Scientist: A phenylalanine sits on one of the target's helices, right beside an aspartate. The target is a DUF1292 domain-containing protein from Bacillales, possibly just one domain of it.

Target sequence: MSIPLELDGAKVLKYTKNDTTKQLSLMVFEEEDGSTNEVPITALAIAQYDKDDRYYLFLCDQDWEVQNDYLLDSIEECISFAEDFGIFNEDWSER

Starting antibody Fv: VH: QVQLVQSGAEVRKPGASVKVSCKASGDINNNNNISWVRQAPGQGLEWMGSIMLMFGNTAYAQKFQGRVTITADESTSTAYMELSSLRSEDTAIYYCARRDYGRSGLDSWGKGTLVTVSS VL: DIQMTQSPSTLSASIGDRVTITCRASEGVADFLAWYQQKPGKAPKLLIYKADNLESGAPSRFSGSGSGTDFTLTISSLQPDDFATYYCQQSYRKPLTFGGGTKLEIK

Here is the predicted structure of the unmutated complex.
């Protein structure tokens, strides 16, 4: 599935493969009825809002929906932080 | 402000295991990483590994790979470090410390847990 | 692993001195370097983050500089409270690694 040009209104600059067979992490939510809902994180993206000099590291599901994010000072910081999810330098694609 | 409260001192025989806890409280967000850092008597600081508190993703220094297990309970904001096959050289103070993604440093530290390994 | 080489290992100085401690990384770490102060029997305390940013509550006589591989911690005028051990630490690549420490002693 192709990544959109924007995620949550931010322009995508770099992204990983979105591979549903390779879970990077798992979001766990508790529903109102006491049950749990789990959303796999299957891709990361680095994006920037217009006129912002900082960068978002987006944690995305299989549909490229943003499930969580980190606001960081540079693309280098985003790449460094992505190692916590098992994403290394060779895993990134340019937009 | 984040506060990290560690479990109390432990004494162990060689070959045993020890599990130290680290409870985070205060202004905690889901983006916190908890690192474990040890310091043997009179020695420097040694990073052992870390866990993302929300996600459970872990990383380990290779020196400790296979002997250390870091876990977390997100519902209680508590991280755990278990070190197995203890030897006398594992006698050290074990600190937990928080890494906030926006600061790139370990900006909150527990008081440390002394683990003594003696025959 | 990125090795952090800190020098000197021990430094004797007098109150009022300007003190400089250096830290060298075995490979580039951009500005992802922190400095910690540790007093005997206490946990380390973050002093400088991202090479040159003073942590809130740290005295203004402390400053950091450098990028890439070469970093410096400076104390402009040494005070009695500054006798401690100082550690640098990179957070660019896992595993996170510390320098060997600099023990700052009263002359």
């Amino acid at each position: 599935m192709s990544i959109p040009l924007e995620l949550d209104g931010a322009k995508v600059l770099k992204y990983t493969k979105n591979d549903t067979t390779k879970q990077l992490s798992l979001m766990v939510f508790e529903e109102e009825d006491g049950s749990t809902n789990e959303v796999p994180i299957t891709a990361l993206a680095i994006a920037q809002y217009d006129k912002d000099d900082r960068y978002y590291l987006f944690l995305c599901d299989q549909d490229w929906e943003v499930q969580n994010d980190y606001l960081l000072d540079s693309i280098e910081e985003c790449i460094s932080f992505a190692e916590d999810f098992g994403i290394f330098n060779e895993d990134w694609s340019e937009r | 402000q984040v506060q990290l409260v560690q479990s109390g001192a432990e004494v162990r025989k060689p070959g045993a295991s020890v599990k130290v806890s680290c409870k985070a409280s205060g202004d905690i967000n889901n983006n916190n990483n908890i690192s474990w850092v040890r310091q043997a008597p009179g020695q420097g600081l040694e990073w052992m590994g870390s866990i993302m508190l929300m996600f459970g993703n872990t990383a380990y220094a290779q020196k400790f790979q296979g002997r250390v297990t870091i876990t977390a309970d997100e519902s209680t904001s508590t991280a755990y470090m278990e070190l197995s096959s203890l030897r006398s050289e594992d006698t050290a103070i074990y600190y937990c410390a928080r890494r906030d993604y926006g600061r790139s440093g370990l900006d909150s530290w527990g008081k440390g847990t002394l683990v003594t390994v003696s025959s | 692993d990125i090795q952090m080489t800190q020098s000197p290992s021990t430094l004797s100085a007098s109150i009022g001195d300007r003190v400089t401690i250096t830290c060298r990384a075995s490979e580039g770490v951009a500005d992802f370097l922190a400095w910690y102060q540790q007093k005997p029997g206490k946990a380390p305390k973050l002093l400088i983050y991202k090479a040159d940013n003073l942590e809130s509550g740290a005295p203004s006589r402390f400053s950091g500089s450098g990028s890439g591989t070469d970093f410096t911690l400076t104390i402009s005028s040494l005070q009695p409270d500054d006798f401690a051990t100082y550690y640098c630490q990179q957070s660019y690549r896992k595993p996170l690694t510390f320098g060997g420490g600099t023990k700052l002693e009263i002359k």

With each chain numbered sequentially, what surrounds that residue, F85?

Colleague: Its helix also carries F81 and the acidic E76, E77, E83 and D84, while nearby strands supply S25, M27 and Y70. The heavy chain covers the strands and the two phenylalanines, and the light chain faces the acidic stretch. Every structure and binding effect here is computed, and none is measured.

Scientist: Each round starts from the parent, the best design so far. What does light Y92R do?

Colleague: It is expected to be a weaker binder. This CDR-L3 position hydrogen bonds to target S80 through its backbone, which arginine preserves. Neighbouring light R93 adds packing on E83, but the new arginine finds no salt bridge, so it may give up a useful ring for nothing.

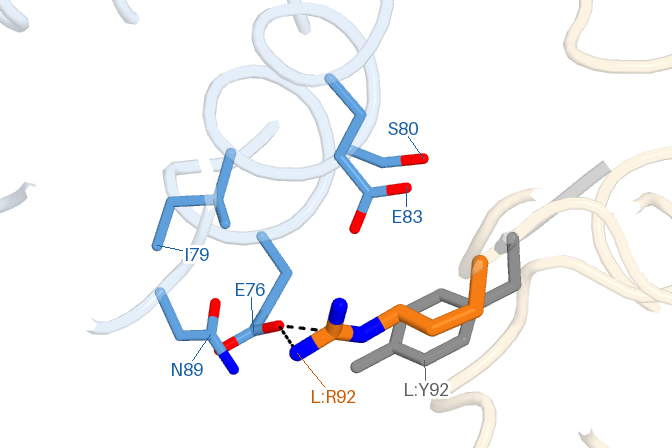
Light Y92R near target E76, S80 and E83, with the old side chain gray, the new one orange and target residues blue. Throughout, dashed lines are the polar contacts of just the one model drawn; some don't hold up in repeat predictions, and the text doesn't count them.

Scientist: And heavy N57Y, in CDR-H2?

Colleague: The modelled interface deteriorates sharply. Asparagine hydrogen bonds to target S25 and to the backbone of L24 and D84, whereas the tyrosine variant has no reliable placement. A large ring probably cannot reproduce the bonds of that compact amide.

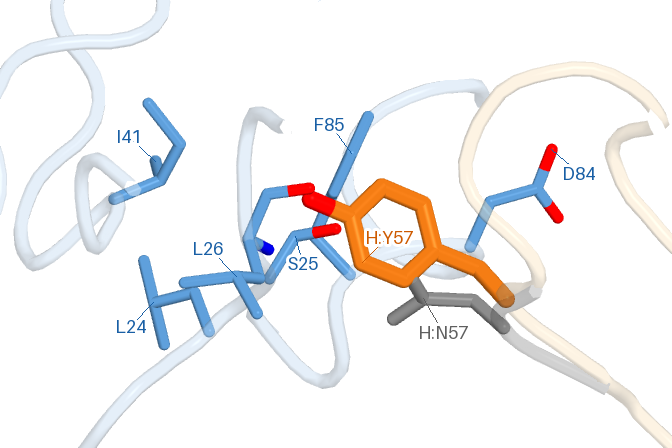
Heavy N57Y, laid onto the parent's pose, near target L24, S25 and D84.

Scientist: What about heavy F55L together with light Y92F?

Colleague: That pair is expected to be a stronger binder and becomes the parent. Heavy F55 lies against target S25, M27, L59 and F85; leucine keeps only F85, which heavy N57 now meets too. Light F92 retains the backbone bond to S80. Both side chains are nonpolar, but neither substitution can take the credit alone.

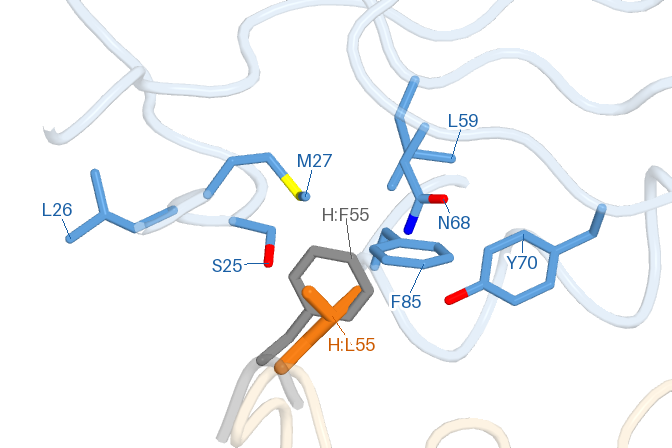
Heavy F55L among target S25, M27, L59 and F85.

Scientist: How do heavy N57S and light F92N fare?

Colleague: A much weaker binder is expected, and its position on the target is uncertain. Serine may be too short for the asparagine's bonds to L24, S25 and D84, while the light chain loses a ring near S80. Either could be responsible.

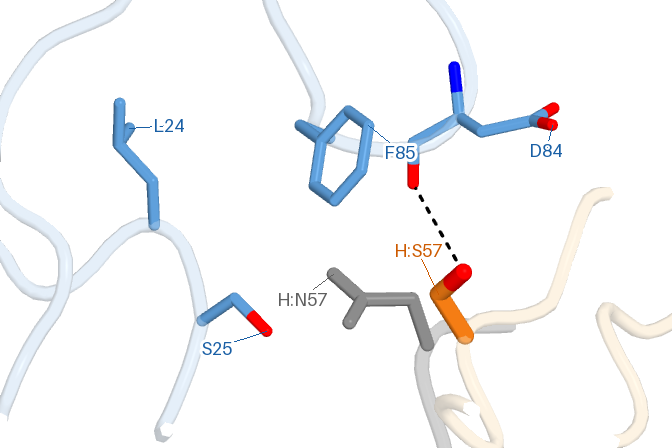
Heavy N57S beside target L24, S25, D84 and F85.

Scientist: What happens with light S91A?

Colleague: The modelled interface holds about level, so serine stays. Its backbone hydrogen bonds to target S80, whereas alanine only grazes that residue. Apparently neither the bond nor the hydroxyl contributes much.

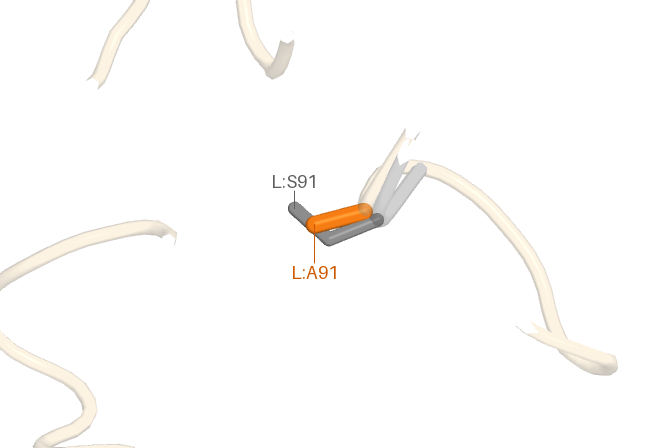
Light S91A, with no target residue close enough to be drawn.

Scientist: And light F32W, in CDR-L1?

Colleague: Here the modelled interface deteriorates severely. Phenylalanine rests against target E76 and E77, but with tryptophan no dependable arrangement emerges. The double ring may be too bulky so close to the helix.

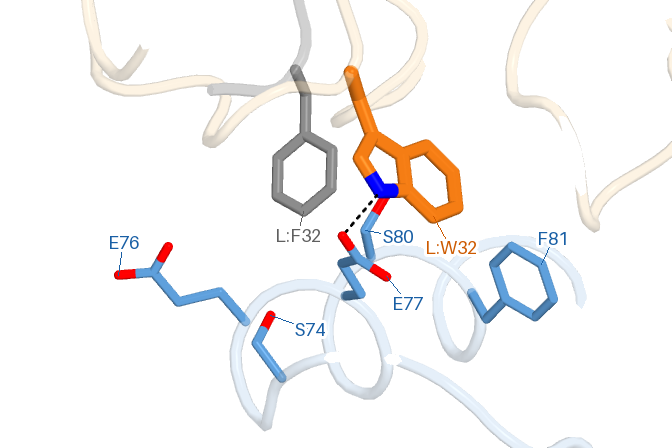
Light F32W near target E76, E77 and S80.

Scientist: Suppose light A30L comes with light F92P?

Colleague: The result is expected to be a far weaker binder, with no trustworthy pose. In the parent, A30 brushes target E76 and the backbone of F92 bonds to S80. Proline restricts the backbone and could distort that loop, though crowding by leucine is also possible.

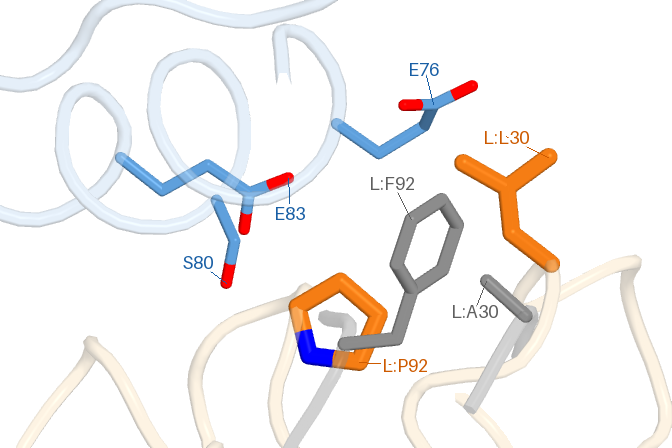
Light F92P and A30L near target E76, S80 and E83.

Scientist: What does light A30N do by itself?

Colleague: Predicted binding is essentially unchanged, and alanine remains. Either side chain merely skims target E76. Heavy Y101 trades its contact with L72 for packing and a hydrogen bond at D84, with no evident net benefit.

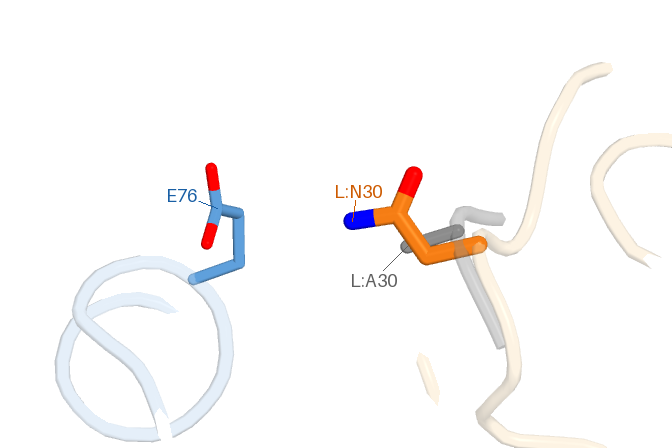
Light A30N beside target E76.

Scientist: How about heavy L55D with heavy Y101F?

Colleague: The modelled interface deteriorates badly, leaving the docking unresolved. In the parent, L55 meets target F85, and Y101, in CDR-H3, lies along Y70, L71, L72 and F81. Putting a negative charge against F85 on an acidic target seems costly, but the tyrosine's lost hydroxyl cannot be excluded.

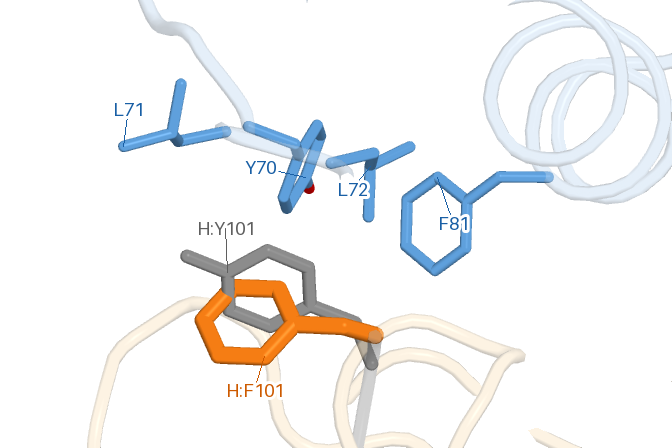
Heavy Y101F beside target Y70, L71, L72 and F81.

Scientist: And heavy N31D, in CDR-H1?

Colleague: This one is expected to be a stronger binder, so it is carried forward. Asparagine packs against target Y70, while the similarly sized aspartate makes only glancing contact. The contacts do not explain the gain.

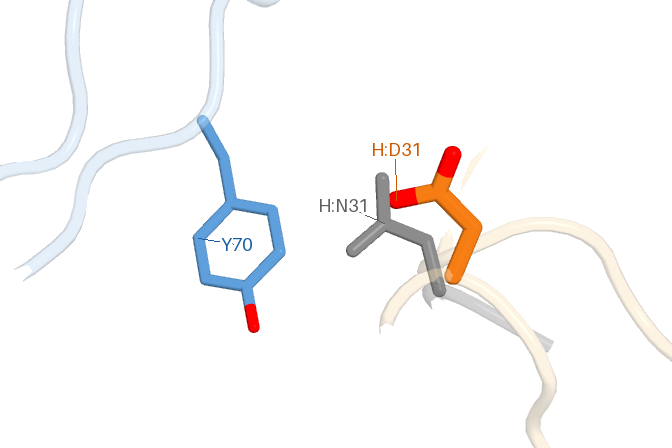
Heavy N31D next to target Y70.

Scientist: What comes of light F32L?

Colleague: The modelled interface improves, giving a new parent. Leucine keeps the contact with target E77 and releases E76, which light A30 now packs against. Heavy D31 also gains a hydrogen bond to Y70. Given the tryptophan result, a smaller nonpolar side chain may let the helix settle more comfortably.

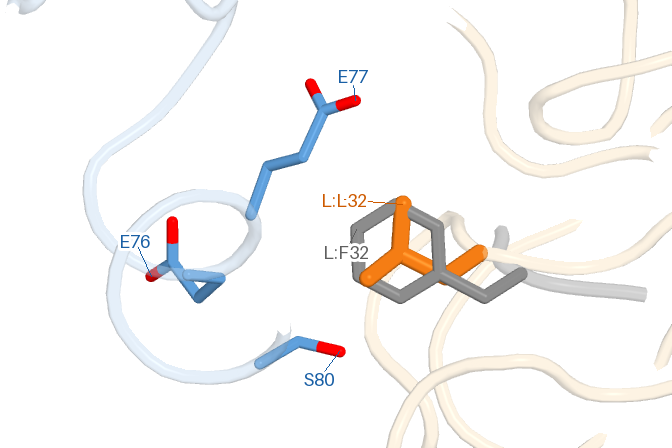
Light F32L near target E76, E77 and S80.

Scientist: What about heavy M54R plus light K94R?

Colleague: Together they are expected to make a stronger binder, and both are kept. Heavy M54 has no consistent contact in this parent, and arginine only brushes target M27, V28 and F29. Light R94 preserves lysine's salt bridge to D84 and backbone bond to E83, adding hydrogen bonds to the side chain and backbone of S80. Light F92 also settles against E76 and S80.

Arginine's broad charged tip can bond to several partners at once, which makes light R94 a plausible contributor, but this round does not separate the substitutions.

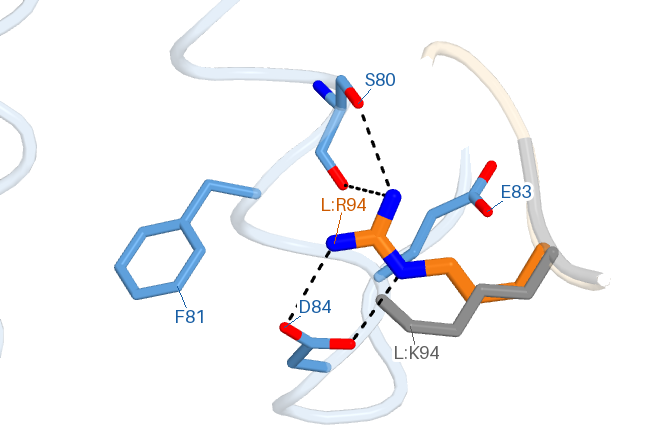
Light K94R among target S80, F81, E83 and D84.

Scientist: And heavy N57M with heavy A59V?

Colleague: A markedly weaker binder is expected. Methionine packs against target L24, S25 and F85 but loses asparagine's hydrogen bonds to the first two. Valine presses on D84, which alanine hardly reaches, and heavy S104 loses a bond to E77. Extra packing seems a poor exchange for those bonds, although valine may share the blame.

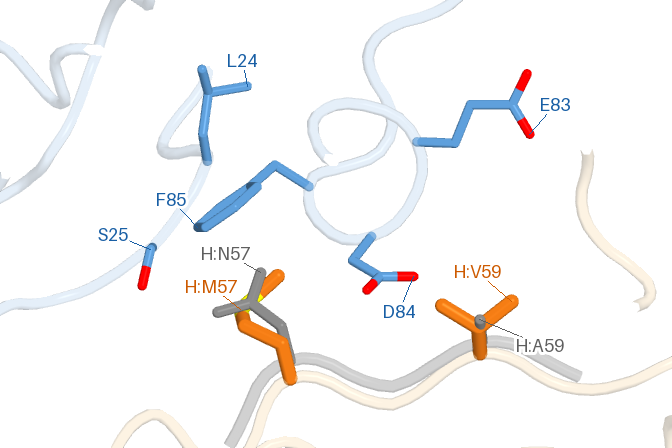
Heavy N57M and A59V near target L24, S25, D84 and F85.

Scientist: How does light L32E do alongside light R94Y?

Colleague: The modelled interface deteriorates greatly, and no convincing pose remains. Glutamate brings a negative charge to where leucine meets target E77. Tyrosine cannot form arginine's salt bridge to D84 and may lose its bonds to S80. Both plausibly suit this acidic helix poorly.

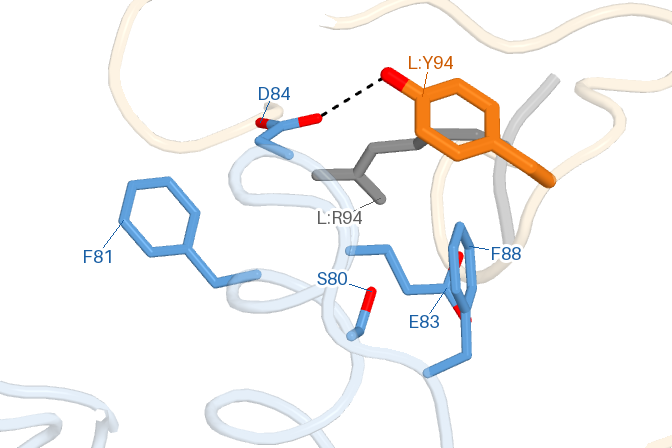
Light R94Y near target S80, E83 and D84.

Scientist: What does heavy L55Y give?

Colleague: Expected binding is about the same, so leucine stays. Leucine touches target M27 and F85 in this parent; tyrosine also reaches S25, L59 and Y70, and hydrogen bonds to N68 and Y70. Elsewhere, heavy M52 gains contact with D84 and light R93 bonds to N89, while heavy N57 leaves F85. More contacts need not mean better predicted binding.

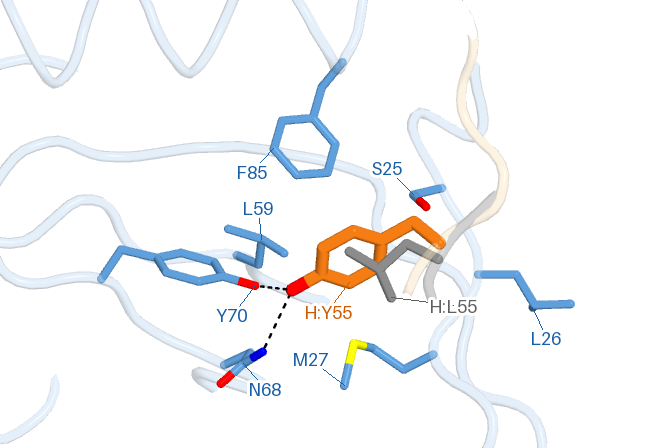
Heavy L55Y among target S25, M27, L59, N68, Y70 and F85.

Scientist: And heavy Y101I?

Colleague: The modelled interface neither improves nor deteriorates appreciably, and tyrosine is retained. Isoleucine gives up target Y70 but still packs on F81, suggesting that nonpolar contact with F81 matters more than having a ring.

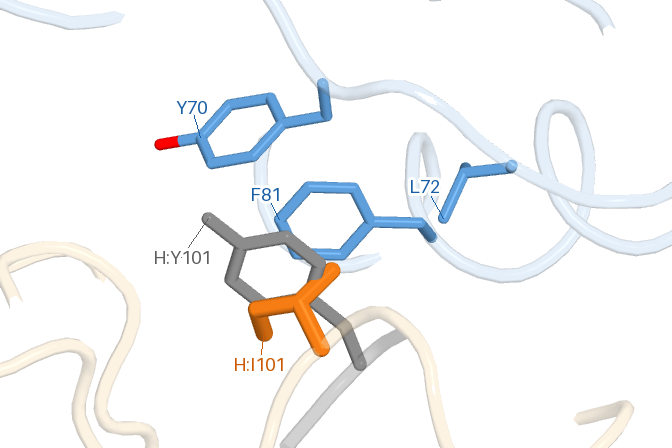
Heavy Y101I near target Y70, L72 and F81.

Scientist: What about heavy M52L, in CDR-H2?

Colleague: It is expected to bind much like the parent, which keeps methionine. Both side chains nestle against target F81 and F85, so similar nonpolar bulk seems to serve equally well.

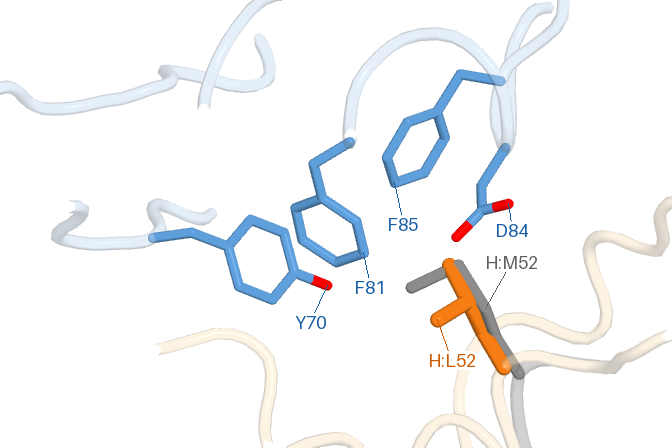
Heavy M52L beside target F81, D84 and F85.

Scientist: And heavy D31Y with heavy Y101K?

Colleague: That design is expected to be a much weaker binder. Y31 keeps aspartate's packing on target Y70 and adds a hydrogen bond to the backbone of D69. K101 holds Y70 but loses F81, and heavy S104 loses its bond to E77. Since isoleucine is tolerated at heavy 101, a charge that abandons F81 is a reasonable suspect, though unproven in a pair.

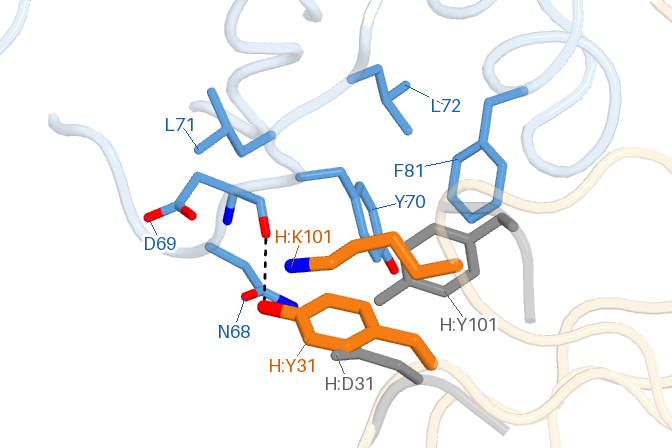
Heavy Y101K and D31Y near target D69, Y70, L72 and F81.

Scientist: Which design comes out best overall?

Colleague: The one with heavy N31D, M54R and F55L, and light F32L, Y92F and K94R. It is expected to be a far stronger binder than the start, and its interface is modelled with confidence.

Final sequence: VH: QVQLVQSGAEVRKPGASVKVSCKASGDINNDNNISWVRQAPGQGLEWMGSIMLRLGNTAYAQKFQGRVTITADESTSTAYMELSSLRSEDTAIYYCARRDYGRSGLDSWGKGTLVTVSS VL: DIQMTQSPSTLSASIGDRVTITCRASEGVADLLAWYQQKPGKAPKLLIYKADNLESGAPSRFSGSGSGTDFTLTISSLQPDDFATYYCQQSFRRPLTFGGGTKLEIK

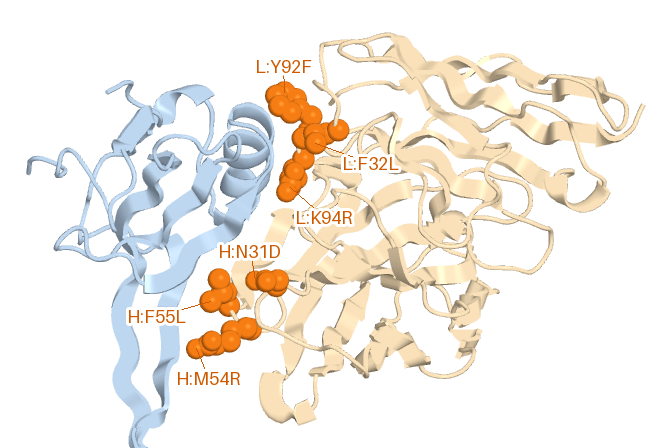
The whole final complex, with the target pale blue, the binder pale orange and side chains that differ from the start as orange spheres.

Scientist: So what does this target want from a binder?

Colleague: The predictions favor uncharged, largely nonpolar side chains over target F81 and F85: methionine or leucine at heavy 52, leucine or tyrosine at heavy 55, and tyrosine or isoleucine at heavy 101. Beside them, they favor heavy N57 for its hydrogen bonds to L24 and S25, and heavy D31 near Y70.

Along the acidic stretch, the favored design pairs light K50 with target D73 and E77, light R93 with E83, and light R94 with D84 and S80. A modest leucine at light 32 and phenylalanine at light 92 pack against the helix.

The predictions argue against replacing heavy N57, putting tryptophan at light 32, or adding arginine at light 92, where it finds no acidic partner. On the less certain evidence of paired substitutions, they also disfavor charges against F81 or F85, glutamate facing E77, proline at light 92, and losing the positive charge at light 94.